Scientist: A phenylalanine sits on a loop, right beside another, in this site on a bacterial TfoX/Sxy family regulator of competence genes. The binder is a nanobody.

The target sequence is: MSVVSARELALDFAERIKTLGAISVSRFFGGAGLVVAGVQFGFVMKGSLYLRVNDKTRPNFEALGAAPFTYAGRTDKVTVATYYEAPCDVVDDPDELGRWANEAHCAALAARQRSRSAKRG

The starting nanobody is: EVQLVESGGGLVQAGGSLRLSCVASGITVRTAHLAWYRQPPGNERDWVATILRDVLIYADSVKGRFTVSRDNAKNTLYLQMNSLEPEDTATYYCWDLHNQIWGQGTLVTVSS

Colleague: That is target Phe29, which follows Arg27 and Phe28. Numbering runs sequentially along each chain, without an antibody scheme. All structures and outcomes here are computed rather than measured, with shifts in binding reflecting how a model rates each variant's predicted interface. Each design is compared with the template, the best design so far.

Scientist: What does Asp54Pro do in the nanobody's CDR2?

Colleague: Predicted binding is weaker, so the template stays. Asp54 rests against target Arg74 and forms a backbone hydrogen bond with it. The variant cannot be placed reliably, but proline removes both a negative charge and a backbone NH, which may suit this spot poorly.

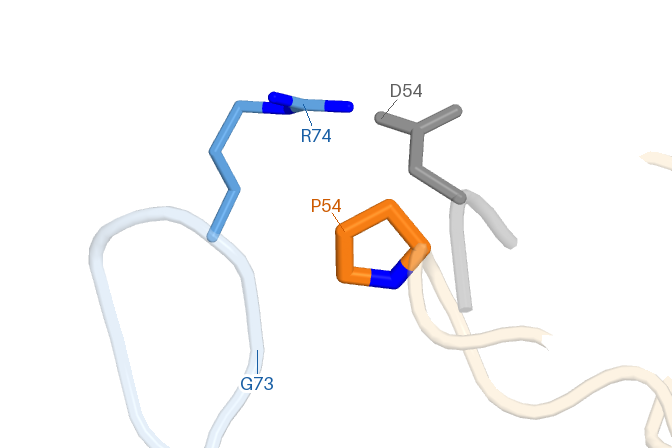
Asp54Pro beside target Gly73 and Arg74, with the old side chain gray, the new one orange and target residues blue. Each close-up shows one of several predicted models, with close polar atoms joined by dashes; the discussion ignores those that don't recur across predictions.

Scientist: What about Leu97Ile with Ile101Arg, both in CDR3?

Colleague: Predicted affinity falls, and neither is kept. Leu97 lies against target Phe28 and Tyr83, and Ile101 against target Arg112, Ser115 and Arg116. An added arginine might be repelled by that positive helix, but the new arrangement is uncertain and either change could be responsible.

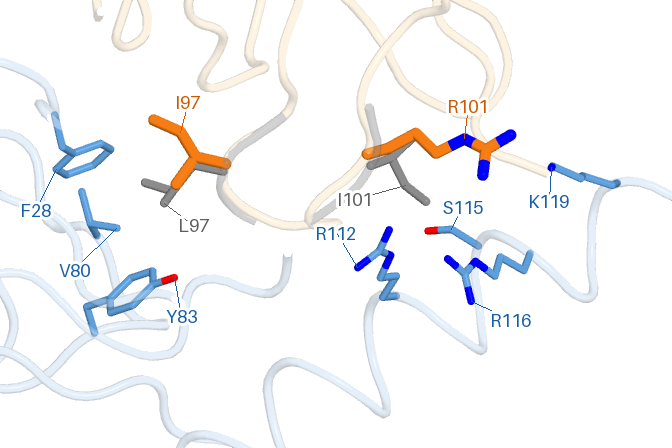
Leu97Ile and Ile101Arg with target Phe28, Tyr83, Arg112, Ser115 and Arg116.

Scientist: And Ile57Val with Ala59Asp, in CDR2?

Colleague: Predicted binding is stronger, and this design becomes the template. Ile57 only grazes target Phe29, whereas valine settles against it. Ala59 has no lasting contact, while aspartate forms a salt bridge with target Arg27. Nanobody Trp47 also gains contact with target Phe28. Better nonpolar fit and charge pairing are both plausible contributors.

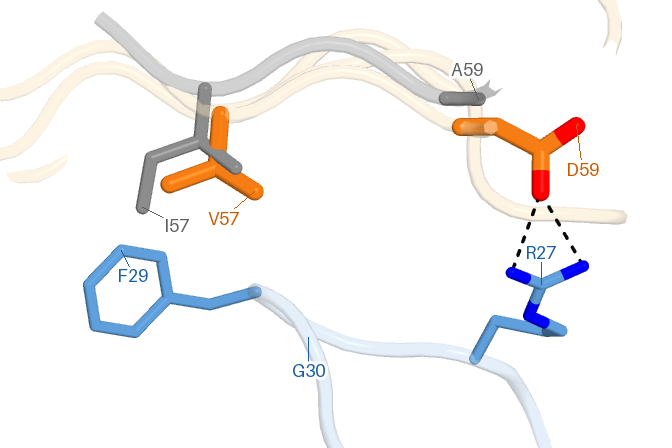
Ile57Val and Ala59Asp with target Arg27, Phe29 and Gly30.

Scientist: How does Val55Ile with Asp59Tyr fare in the same loop?

Colleague: It lowers predicted affinity and is dropped. Val55 touches target Phe29 and Tyr71, where a larger side chain might crowd, and tyrosine lacks the charge for Asp59's salt bridge. Without a dependable pose, both explanations remain guesses.

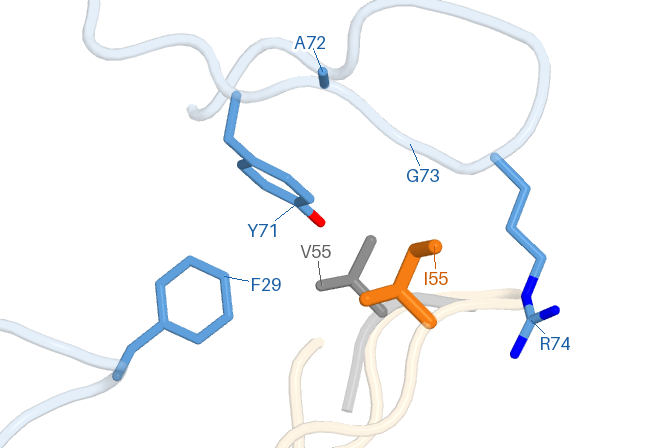
Val55Ile near target Phe29, Tyr71 and Arg74.

Scientist: What does Ile101Val do alone?

Colleague: Binding is predicted to weaken, so isoleucine stays. The variant's contacts are unclear, but valine is a carbon smaller and may cover less of the target helix at Arg112, Ser115 and Arg116. Arginine's long stem offers nonpolar surface despite its charged tip.

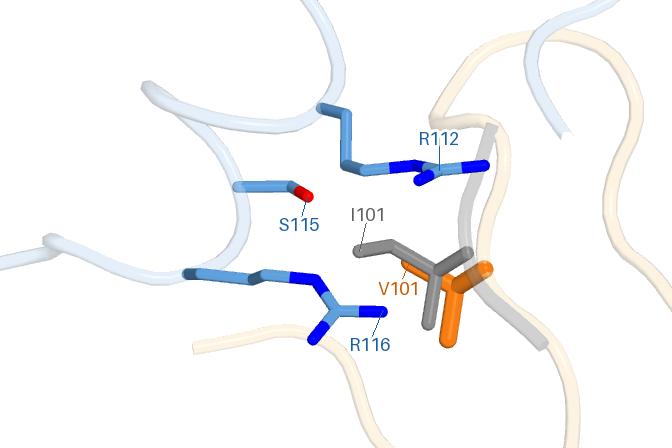
Ile101Val with target Arg112, Ser115 and Arg116.

Scientist: And Asn99Pro, nearby in CDR3?

Colleague: Predicted affinity falls sharply, and the template stands. Asn99 touches target Ser115 and hydrogen bonds to it. No trustworthy pose emerges for proline, which cannot donate a hydrogen bond and may force the loop into an awkward shape.

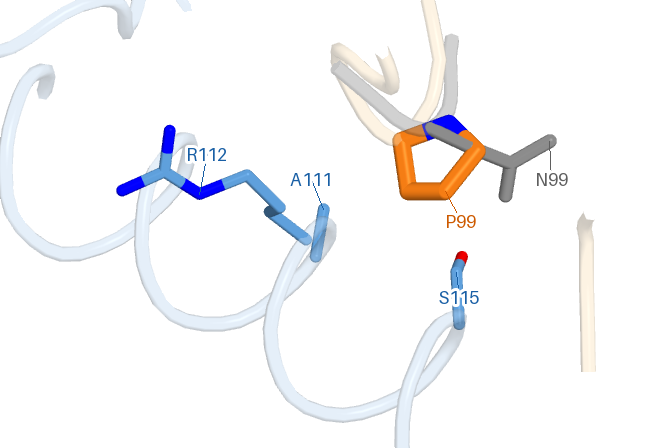
Asn99Pro, laid onto the template's pose, with target Ala111, Arg112 and Ser115.

Scientist: What happens with Leu52Asn in CDR2?

Colleague: Predicted binding is much weaker, so leucine remains. It nestles against target Phe29 and Tyr71, with a backbone hydrogen bond to the latter. Asparagine's placement is unresolved, but a polar amide is probably a poor substitute against those rings, even at a similar size.

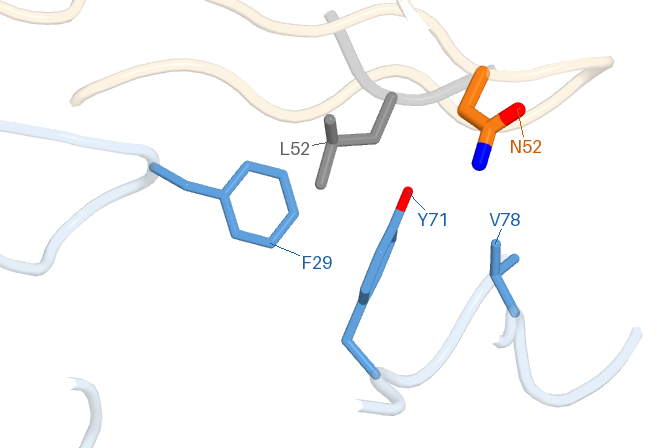
Leu52Asn with target Phe29, Tyr71 and Val78.

Scientist: How about Asp54Trp?

Colleague: There is a large fall in predicted affinity, and the change is discarded. In this template, Asp54 forms a salt bridge with target Arg74 and hydrogen bonds to its backbone. Tryptophan has no reliable modelled position, though added bulk and lost charge are likely costs.

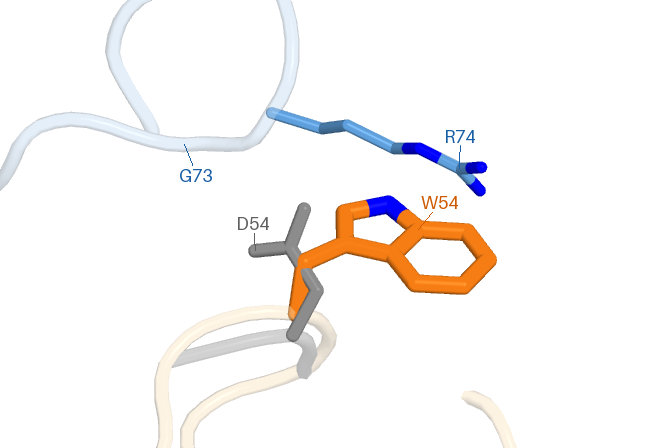
Asp54Trp beside target Gly73 and Arg74.

Scientist: What comes of Asp59Asn with Leu97Ile?

Colleague: The pair weakens predicted binding and is set aside. Asparagine removes the charge facing target Arg27, while isoleucine branches closer to the backbone, perhaps fitting target Phe28 and Tyr83 less well. The new contacts are uncertain, and neither change is isolated.

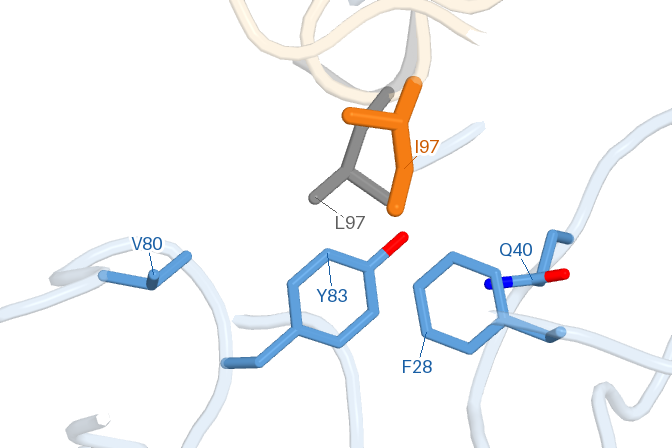
Leu97Ile with target Phe28, Gln40, Val80 and Tyr83.

Scientist: And Gln100Asn in CDR3?

Colleague: Predicted affinity is about the same, so the template keeps glutamine. Gln100 hydrogen bonds to target Tyr83 and the backbone of target Gln40. The shorter asparagine keeps the Gln40 bond, loses the Tyr83 bond, and gains contact with target Val39 and a backbone hydrogen bond to target Arg112. Nanobody Leu97 loses its backbone bond to target Arg52. The trades appear to balance.

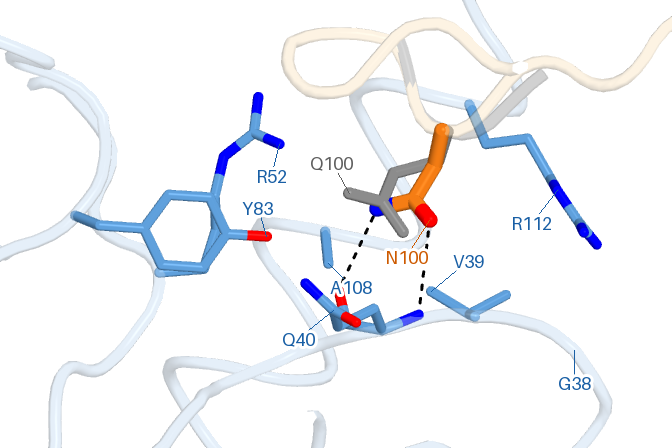
Gln100Asn with target Val39, Gln40, Arg52, Tyr83 and Arg112.

Scientist: What about Gln100Ser?

Colleague: Predicted binding is far weaker, and glutamine stays. The model cannot settle on a pose, but serine may be too short to reach the backbone of target Gln40, as both amides do.

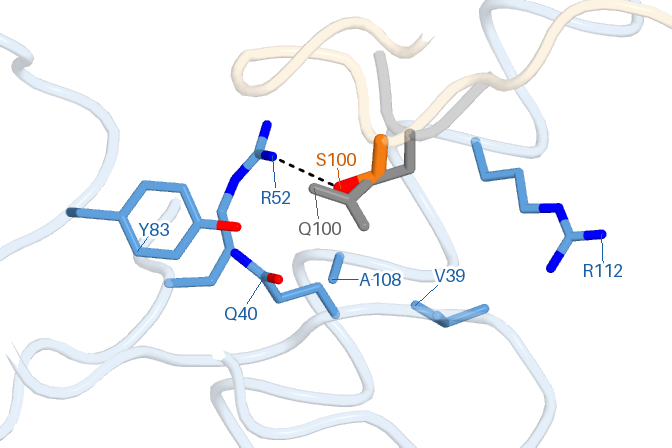
Gln100Ser with target Gln40, Tyr83, Ala108 and Arg112.

Scientist: How do Arg53Lys in CDR2 and His98Asn in CDR3 fare together?

Colleague: Predicted affinity rises, and both enter the template. Lysine touches target Val78 as arginine does. Asn98 keeps histidine's hydrogen bonds to target Arg52 and Thr82, with less packing against Thr82, and nanobody Gln100 gains contact with target Val39. These small differences do not clearly explain the gain.

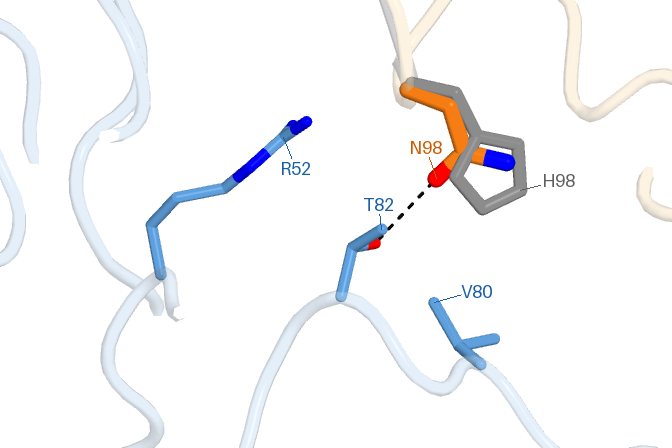
His98Asn with target Arg52, Val80 and Thr82.

Scientist: What does Asn99Gly do?

Colleague: It makes predicted binding much stronger and is carried forward. Asparagine's side chain contacts with target Ser115 give way to a hydrogen bond from glycine's backbone. Glycine's small size and flexibility may let the loop sit more comfortably against the helix, which would also fit the result with rigid proline.

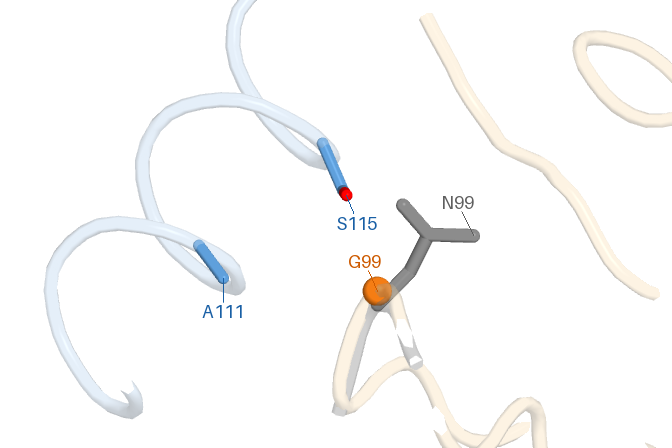
Asn99Gly beside target Ala111 and Ser115.

Scientist: And His33Phe, in CDR1?

Colleague: Predicted affinity rises greatly, giving a new template. At this stage His33 touches only target Val80, whereas phenylalanine also reaches target Phe28 and Phe29. A nonpolar ring probably suits that aromatic patch better than polar histidine. Nanobody Leu52 meanwhile trades target Phe29 for Val78, and nanobody Asp46 gains packing against target Arg27.

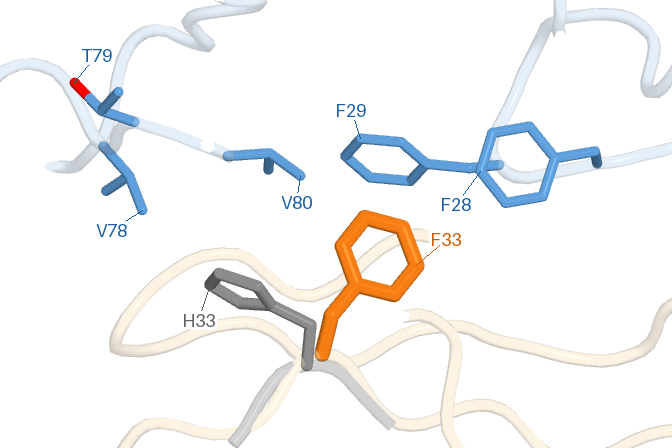
His33Phe with target Phe28, Phe29, Val78 and Val80.

Scientist: What happens with Leu97His?

Colleague: Predicted binding is much weaker, so leucine is retained. Histidine still meets target Phe28 and Tyr83, adding a hydrogen bond to Tyr83 and contact with target Gln40. However, the backbone bond to target Arg52 disappears, and nanobody Gln100 loses its hold on target Val39 and Tyr83. The polar ring seems to make its new contacts at a neighbor's expense.

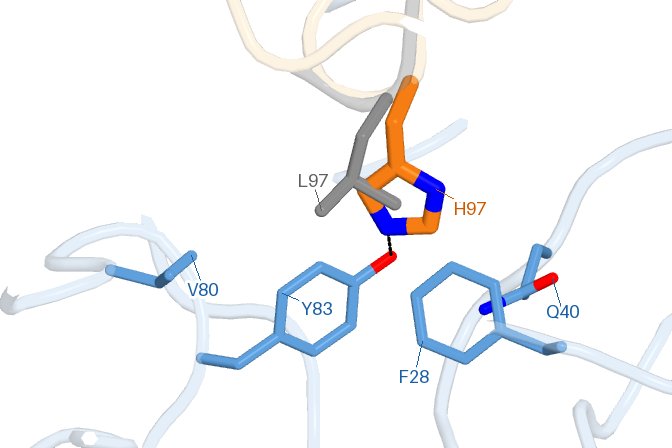
Leu97His with target Phe28, Gln40, Val80 and Tyr83.

Scientist: How about Thr50Phe in CDR2 with Gly99Pro?

Colleague: Predicted affinity falls steeply, and both are dropped. Thr50 touches target Phe29, and phenylalanine adds target Phe28. Proline touches target Ser115 without glycine's hydrogen bond. The pose shifts, costing nanobody Tyr37 and Trp47 their hydrogen bonds to target Arg27, and Trp47 its contact with Phe29. Crowding, loop stiffness or both could be responsible.

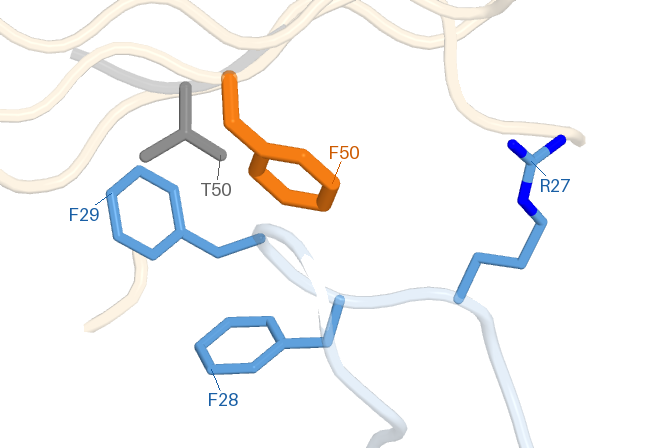
Thr50Phe with target Arg27, Phe28 and Phe29.

Scientist: And Asp59Ala with Gly99Asn?

Colleague: Restoring these starting residues weakens predicted binding, so the template holds. Alanine gives up the salt bridge to target Arg27, and nanobody Trp47 loses its backbone bond there. Asparagine again contacts target Ser115 in place of glycine's backbone bond. The earlier gain from glycine suggests that reversing it matters, but alanine's share is unknown.

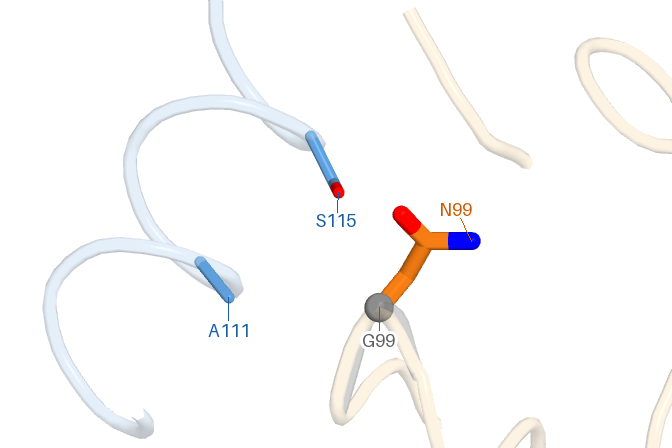
Gly99Asn beside target Ala111 and Ser115.

Scientist: What does Gln100Ile do?

Colleague: Predicted binding becomes far weaker, and the change is not kept. Isoleucine lies against target Val39, Ala108 and Arg112, but cannot make glutamine's hydrogen bonds to target Tyr83 and the Gln40 backbone. Since asparagine manages without the Tyr83 bond, the Gln40 bond looks like the more important loss.

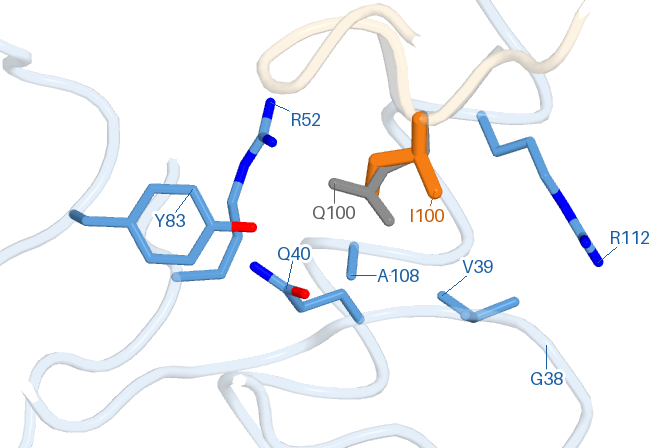
Gln100Ile with target Val39, Gln40, Tyr83, Ala108 and Arg112.

Scientist: What about Asp54Val with Leu97His?

Colleague: Predicted affinity falls a long way, leaving the template unchanged. Valine touches target Asp76, giving up aspartate's contacts with target Gly73 and Arg74. His97 keeps target Phe28 and the backbone bond to target Arg52, but loses target Tyr83. Nanobody Val55, Trp95 and Gln100 also lose contacts with target Phe29, Phe28 and Tyr83, respectively. Leu97His is very costly alone, so valine's own effect is unclear.

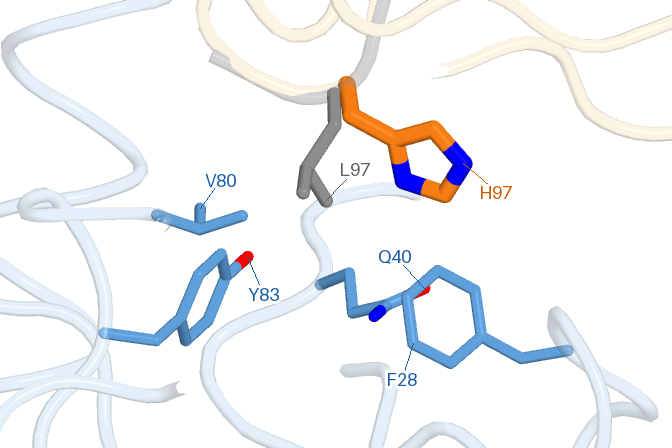
Leu97His beside target Phe28, Gln40, Val80 and Tyr83.

Scientist: Which design is best overall?

Colleague: The one carrying His33Phe, Arg53Lys, Ile57Val, Ala59Asp, His98Asn and Asn99Gly. Its predicted binding is far stronger than the starting nanobody's, and its interface is modelled with confidence.

Its sequence is: EVQLVESGGGLVQAGGSLRLSCVASGITVRTAFLAWYRQPPGNERDWVATILKDVLVYDDSVKGRFTVSRDNAKNTLYLQMNSLEPEDTATYYCWDLNGQIWGQGTLVTVSS

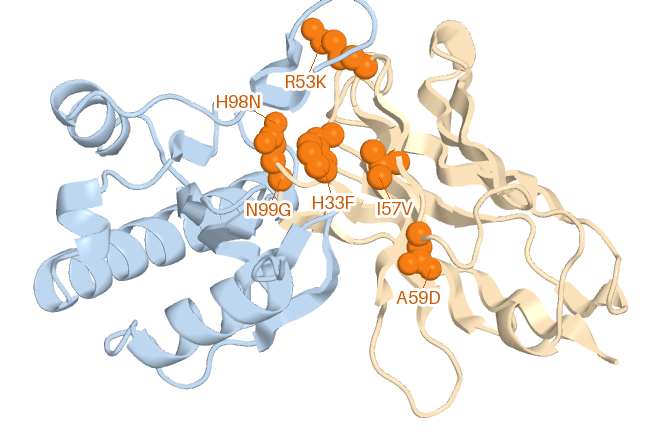
The whole final complex, with the target pale blue, the nanobody pale orange and side chains that differ from the start as orange spheres.

Scientist: So what does this target want from a binder?

Colleague: The predictions favor nonpolar cover around target Phe28, Phe29, Val78 and Val80, supplied by nanobody Phe33, Leu52 and Leu97, with Trp47, Val55, Val57 and Trp95 alongside. They favor aspartate at nanobody positions 54 and 59, facing target Arg74 and Arg27, though the evidence for 59 comes only from paired changes. In CDR3, they favor glycine at 99 against target Ser115, an amide at 100 that reaches the backbone of target Gln40, and isoleucine at 101 along the target helix. Phe33 and Gly99 bring the clearest individual gains.

The nanobody changes they disfavor include polar replacements for Leu52 or Leu97, proline at 54 or 99, tryptophan at 54, a smaller side chain at 101, and a very short or purely nonpolar one at 100. They also argue against extra contacts that come at the cost of existing hydrogen bonds nearby.